A tryptophan on one of the target's helices, with a phenylalanine, a valine and charged side chains nearby, is the landmark of this binding site. The target is a bacterial SWIM-type domain-containing protein, possibly a single domain of it, and the binder is a helical miniprotein of 63 residues. Every structure and every effect on binding described here comes from computation, not from experiment.

Target sequence: MGLIEMASGNSVWRGMDYYKNKKVIAWEKSGTDTYDGKVSGSGNNKYFVHIDKAHPRKSTCNCPFAEGRRVVCKHMIALYFTAEPQAAKDFLKKVEQWEAEEAEREKQHYDDLKKYVKGLSKTELQEQLLNALVELEERRNCYW

Starting binder: SRIIRRAEELIAKAGLSEMTAMRLMRRVRRNPSRFSDSEAVRMVSREQYRMREKFMRSLRASA

The landmark is target Trp98. The binder's third helix lies against it and reaches toward the target's N-terminal segment, while the second helix meets target Glu106, Lys107 and Tyr110. Each mutant is made from, and compared with, the best design so far, called the reference. Edits always refer to the binder.

The first mutant is E53Q/S58L, in the third helix. Glu53 only grazes target Gly9 and Asn10, and Ser58 rests against target Trp98. The pair comes out behind in the prediction. Gln53 hydrogen-bonds to Asn10 and Leu58 still meets Trp98, but binder Lys54 stops packing against target Glu102, a loss that may outweigh the gains.

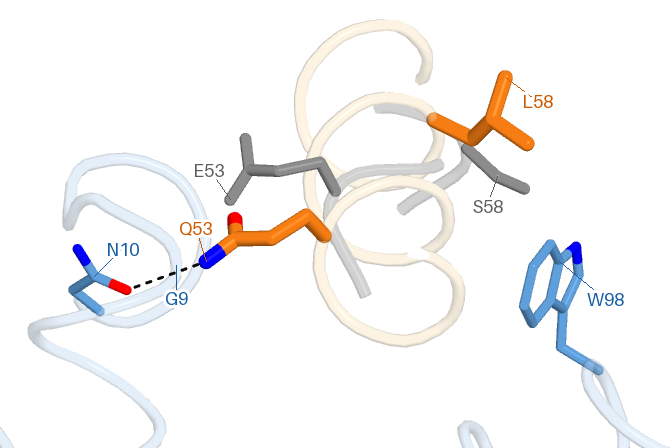
E53Q/S58L beside target Gly9, Asn10 and Trp98, with old side chains in gray, new ones in orange and target residues in blue. Dashes in these pictures mark polar contacts in a single prediction; the text follows the consensus of the predictions, so the two can differ.

K13A/M19Q changes a first-helix lysine with no lasting target contact and a second-helix methionine lying against target Glu106, Lys107 and Tyr110. Predicted binding is essentially unchanged, and the reference stays. Gln19 gives up Tyr110 but keeps the other partners, suggesting that methionine's reach to this ring is dispensable.

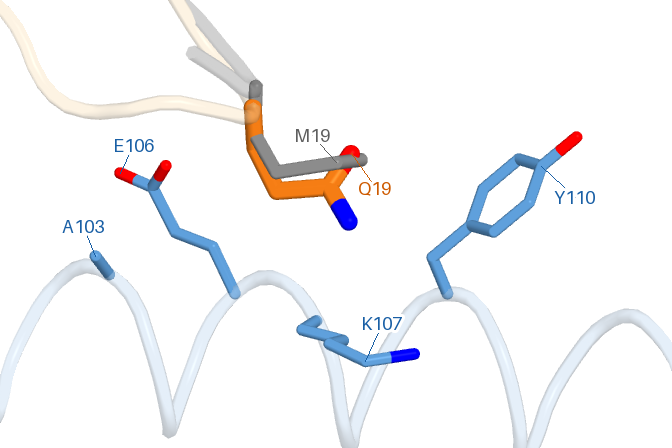
M19Q with target Ala103, Glu106, Lys107 and Tyr110.

In M51A/R52A, the methionine being replaced packs against target Trp98 and Glu102, and the arginine against target Trp13. This mutant underperforms severely in silico, and no reliable bound arrangement emerges. Alanine probably leaves the tryptophans poorly covered, although the cost cannot be divided between the edits.

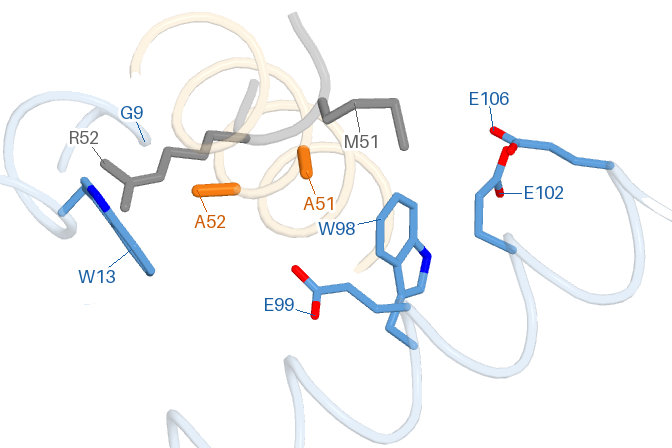
M51A/R52A near target Trp13, Trp98 and Glu102.

R52L/R60T again alters the arginine on target Trp13, together with Arg60, which hydrogen-bonds to the backbone of target Glu5 and Ala7. The edits are predicted to weaken binding greatly, and the binder's placement becomes uncertain. Arginine can both lie along an aromatic ring and donate hydrogen bonds at a distance, and these shorter replacements may do neither job well.

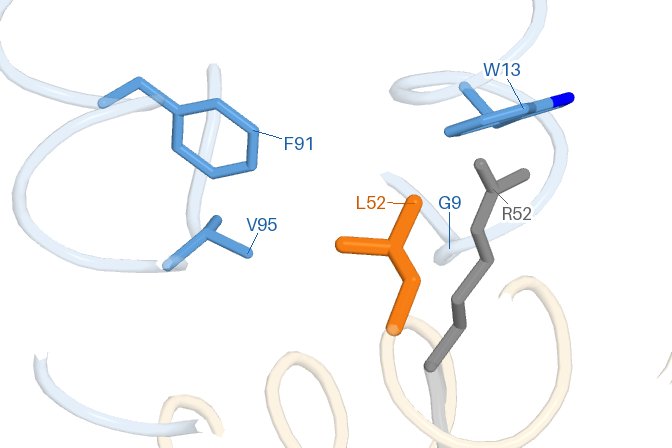
R52L with target Gly9, Trp13, Phe91 and Val95.

S45R/M51R replaces a third-helix serine that makes no steady contact and the methionine against target Trp98 and Glu102. The mutant comes out ahead in the prediction and becomes the reference. Arg51 keeps the packing on Trp98 and forms a salt bridge with target Glu99, while binder Met22 picks up target Tyr110. A long chain with a positive tip plausibly suits a ring bordered by glutamates. Arg45 makes no steady contact, but its contribution is not tested separately.

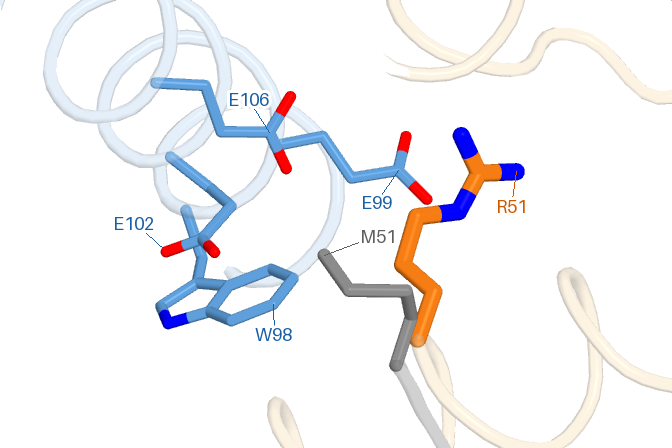
M51R among target Trp98, Glu99, Glu102 and Glu106.

R51H/M56V exchanges that arginine, with its hold on target Trp98 and Glu99, and Met56, which sits against target Val12 and Phe91. Here the prediction falls far behind the reference, with no convincing complex. Histidine is shorter and mostly uncharged, and valine is short and less suited to a helix, so either could loosen the fit.

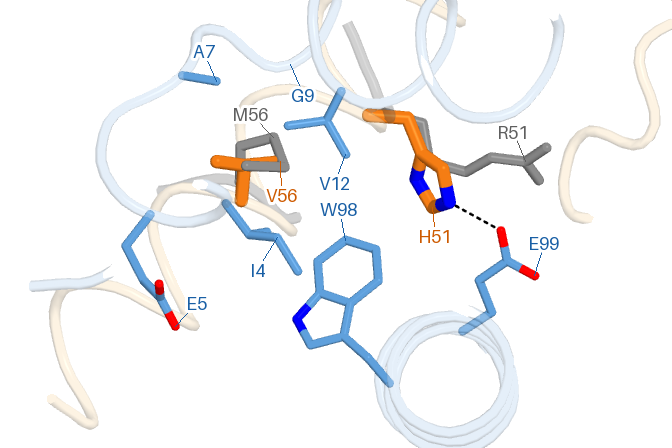
R51H/M56V near target Val12, Trp98 and Glu99.

M19P/R30F lies in the second helix, where Met19 touches target Glu106, Lys107 and Tyr110 and Arg30 has no regular partner. The pair is predicted to strengthen binding and is carried forward as the reference. Pro19 packs against target Ala103, Glu106 and Lys107, while Phe30 makes no steady contact. Binder Arg23 gains a salt bridge to Glu106 and Arg26 settles against Tyr110, as binder Ser17 and Met22 lose their contacts. Proline is often comfortable at the start of a helix and may help seat this one differently, though Phe30 could also contribute.

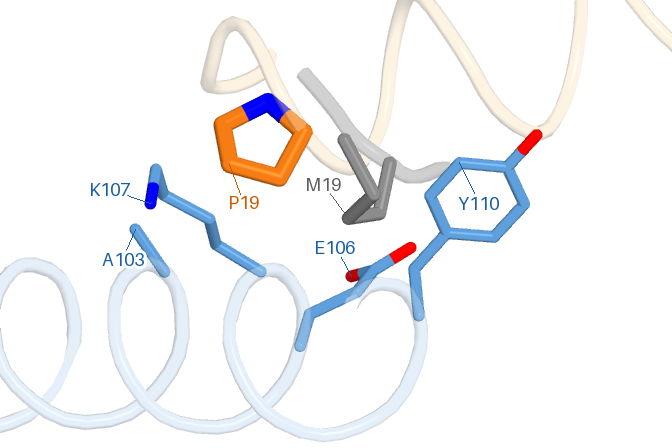
M19P with target Ala103, Glu106, Lys107 and Tyr110.

R34Q/F55Y changes a loop arginine close to the like charge of target Arg140, and Phe55, which nestles among target Trp13, Phe91, Lys94, Val95 and Trp98. In silico it underperforms by a wide margin, yielding no dependable binding geometry. Removing a repulsion should be harmless, so suspicion falls on tyrosine's hydroxyl, which may be too bulky or polar for this largely hydrophobic pocket.

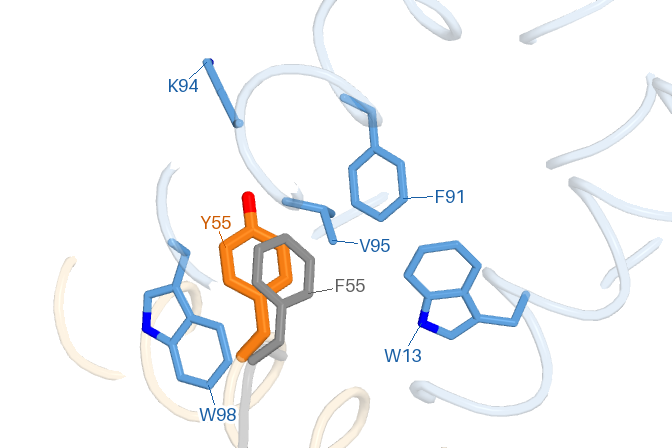
F55Y amid target Trp13, Phe91, Lys94, Val95 and Trp98.

R23K/R26K substitutes lysine for the arginines that pair with target Glu106 and lie against target Tyr110. Predicted binding weakens. Lys26 hydrogen-bonds to Tyr110, but Lys23 finds no steady partner, and binder Pro19 and Thr20 lose their contacts with Glu106. Since charge is preserved, arginine's reach and broad, flat tip seem to matter.

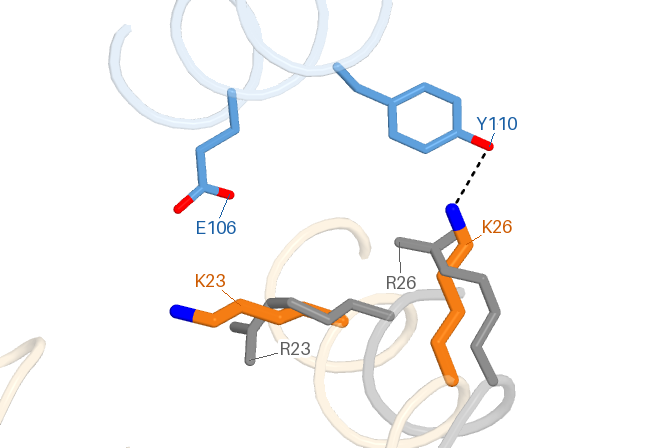
R23K/R26K beside target Glu106 and Tyr110.

P19F/R51V replaces the proline against target Ala103, Glu106 and Lys107 and the arginine bridging to target Glu99. This combination comes out far behind in the prediction. Phe19 trades Ala103 for target Tyr110, and Val51 and binder Ser58 touch target Trp98, but the salt bridge and the hydrogen bond from binder Thr20 to Glu106 disappear. The added packing apparently cannot repay these polar losses.

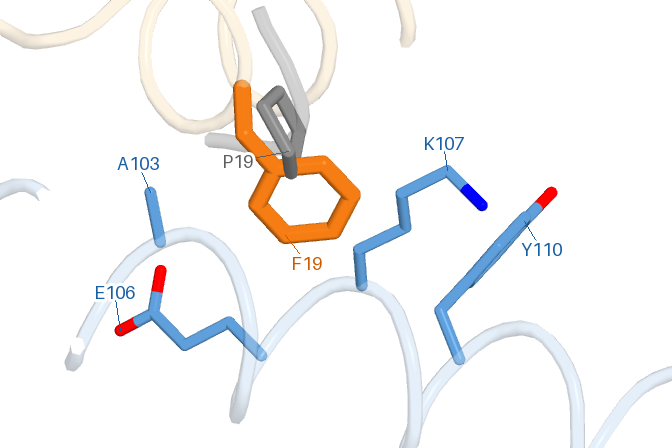
P19F with target Ala103, Glu106, Lys107 and Tyr110.

P19Q/R46A revisits the same proline and changes a third-helix arginine with no lasting target contact. The mutant underperforms the reference in silico. Gln19 retains target Ala103, Glu106 and Lys107, so the contacts offer no explanation. Proline's rigidity, or the positive charge of Arg46 near an acidic target surface, may be missed.

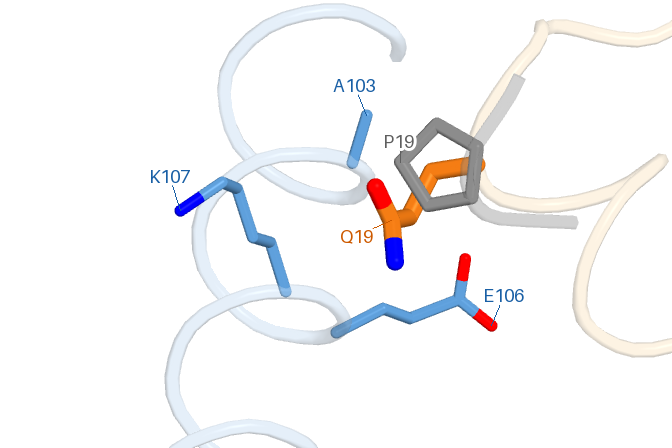
P19Q with target Ala103, Glu106 and Lys107.

K54N/F55M alters the lysine that packs on target Trp98 and forms a salt bridge with target Glu102, along with the pocket phenylalanine. These edits are predicted to weaken binding. Met55 keeps the pocket contacts except target Lys94, and Asn54 keeps only Trp98. Binder Arg51 also loses its bridge to target Glu99. New contacts with the target's N-terminal segment evidently fail to make up for the lost charge pairs and ring.

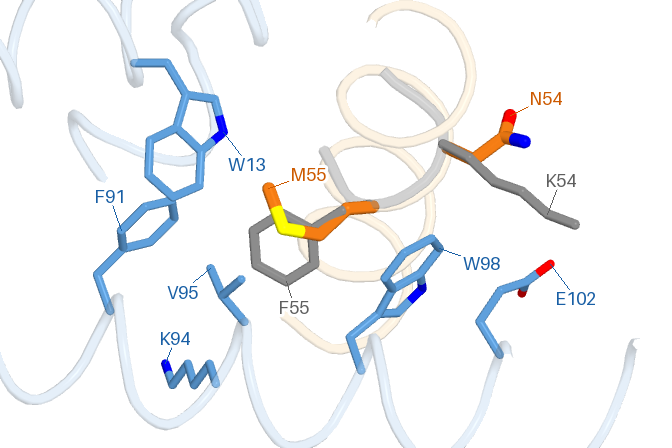
K54N/F55M near target Trp13, Phe91, Trp98 and Glu102.

In R26I/R60Y, one arginine starts against target Tyr110 and the other at the backbone of target Glu5 and Ala7. The prediction puts this mutant far behind. Ile26 has no steady contact, while Tyr60 still packs on Glu5 and hydrogen-bonds to the backbone of target Ala7 and Gly9. Losing the Tyr110 contact may be costly, and a neutral hydroxyl may be a poor substitute for arginine's charged tip.

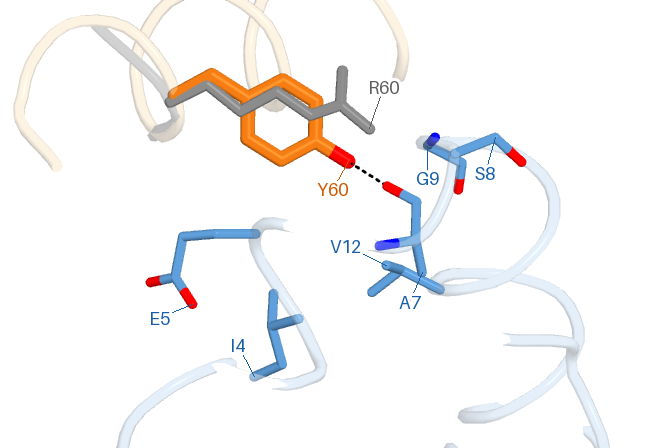
R60Y beside target Glu5, Ala7 and Gly9.

R23K/L59N changes the arginine paired with target Glu106 and a third-helix leucine resting on target Phe91. A large loss of binding is predicted. Lys23 again lacks a steady partner, Asn59 merely brushes target Lys94, and binder Arg60 loses its hydrogen bond to target Glu5. A small polar amide is probably a poor cover for the Phe91 ring.

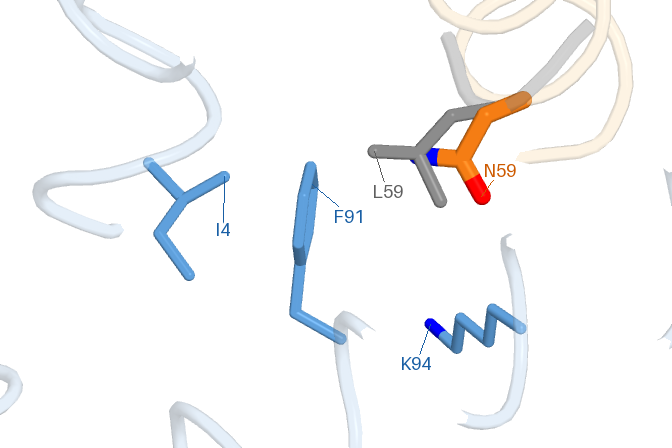
L59N with target Ile4, Phe91 and Lys94.

R51F/F55P replaces the partner of target Glu99 and the phenylalanine in the pocket beside target Trp98. It underperforms drastically in silico, with no trustworthy docked structure. Phe51 cannot form a salt bridge, and proline within the third helix likely distorts the backbone while leaving the pocket underfilled.

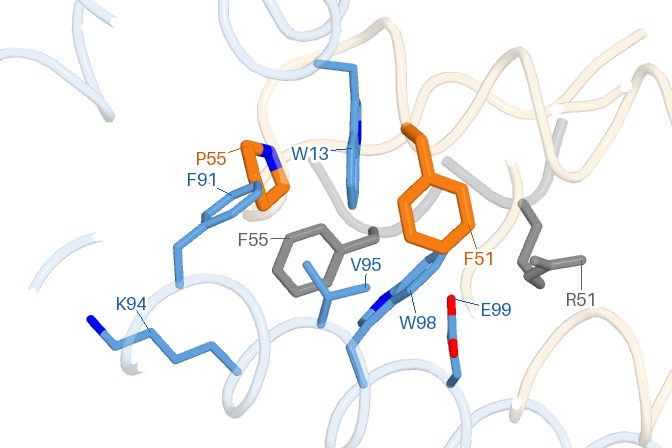
R51F/F55P near target Trp13, Phe91, Trp98 and Glu99.

F55L/R60E alters the pocket residue together with the arginine that grips the backbone of target Glu5 and Ala7. Predicted binding drops sharply, and the complex cannot be modelled with confidence. Leucine is hydrophobic but lacks a flat ring. Glutamate cannot donate hydrogen bonds to backbone carbonyls and may also repel Glu5, so either edit could be responsible.

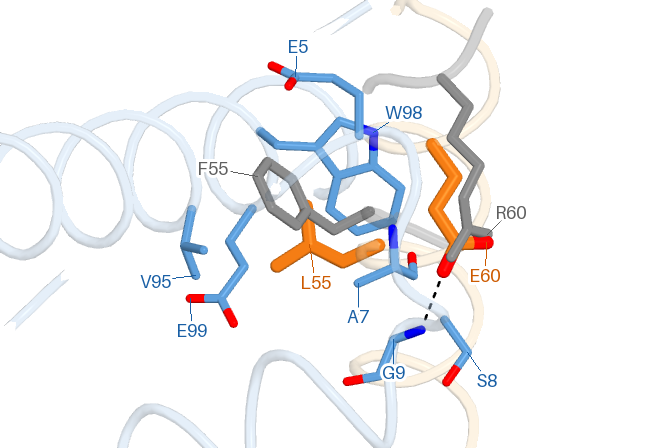
F55L/R60E near target Glu5, Ala7, Val95 and Trp98.

R23N/F55D pairs an edit at the salt bridge to target Glu106 with another in the pocket. The mutant comes out far behind in the prediction, and its position on the target is unresolved. Burying aspartate among hydrophobic side chains is likely expensive, and asparagine cannot supply the lost charge pair.

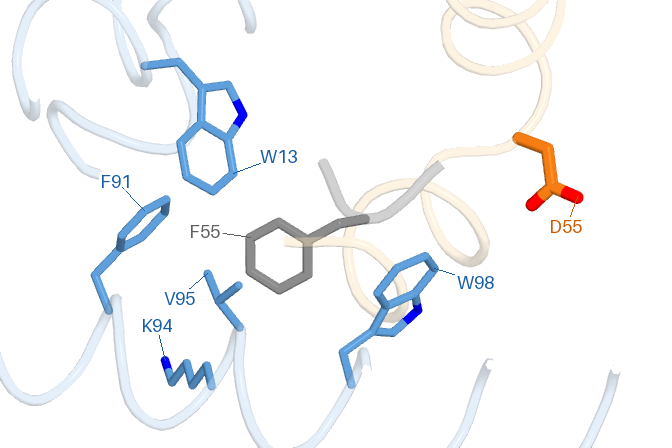
F55D, laid onto the earlier design's pose, among target Trp13, Phe91, Lys94, Val95 and Trp98.

R23A/K54E replaces the basic residues paired with target Glu106 and Glu102. Together the edits are predicted to weaken binding greatly. Ala23 scarcely reaches Glu106, and binder Pro19 and Thr20 lose hold of it. Glu54 still packs on target Trp98 but now faces the like charge of Glu102, probably turning an attraction into a repulsion.

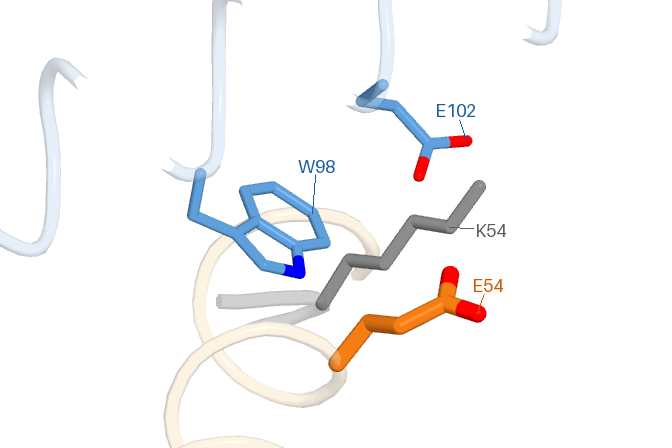
K54E with target Trp98 and Glu102.

The best design overall carries M19P/R30F/S45R/M51R. It far outperforms the starting binder in silico, and its interface is modelled with confidence.

Final binder: SRIIRRAEELIAKAGLSEPTAMRLMRRVRFNPSRFSDSEAVRMVRREQYRRREKFMRSLRASA

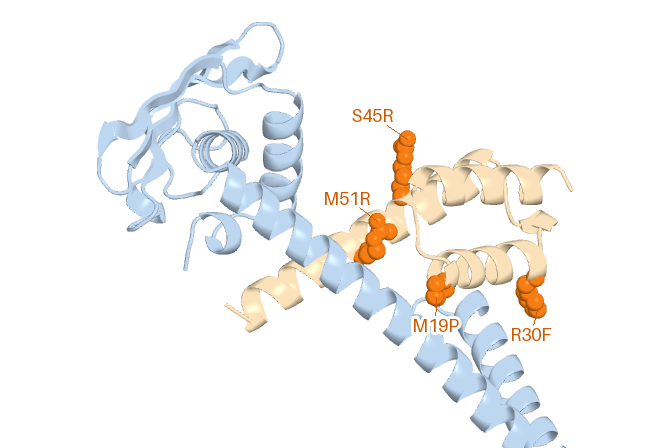
The final complex, with the target in pale blue, the binder in pale orange and side chains that differ from the start as orange spheres.

Because the edits came in pairs, the preferences at individual positions are inferences. The predictions favor a hydrophobic center, with binder Phe55 in the pocket formed by target Trp13, Phe91, Lys94, Val95 and Trp98. Around it, binder Met56 and Leu59 cover target Phe91, and Arg52 lies on target Trp13. Along the target's acidic helix they favor long, positive side chains: binder Arg51 for Glu99, Lys54 for Glu102 and Arg23 for Glu106. At the ends of the interface they favor binder Arg60 against the target's N-terminal backbone, Arg26 on target Tyr110, and a compact Pro19 beside Thr20, which hydrogen-bonds to target Glu106.

The predictions argue against replacing the pocket phenylalanine, even with tyrosine or leucine, and against short or polar residues over target Phe91. They also disfavor lysine in place of binder Arg23, proline within the third helix, and acidic side chains facing the target's glutamates.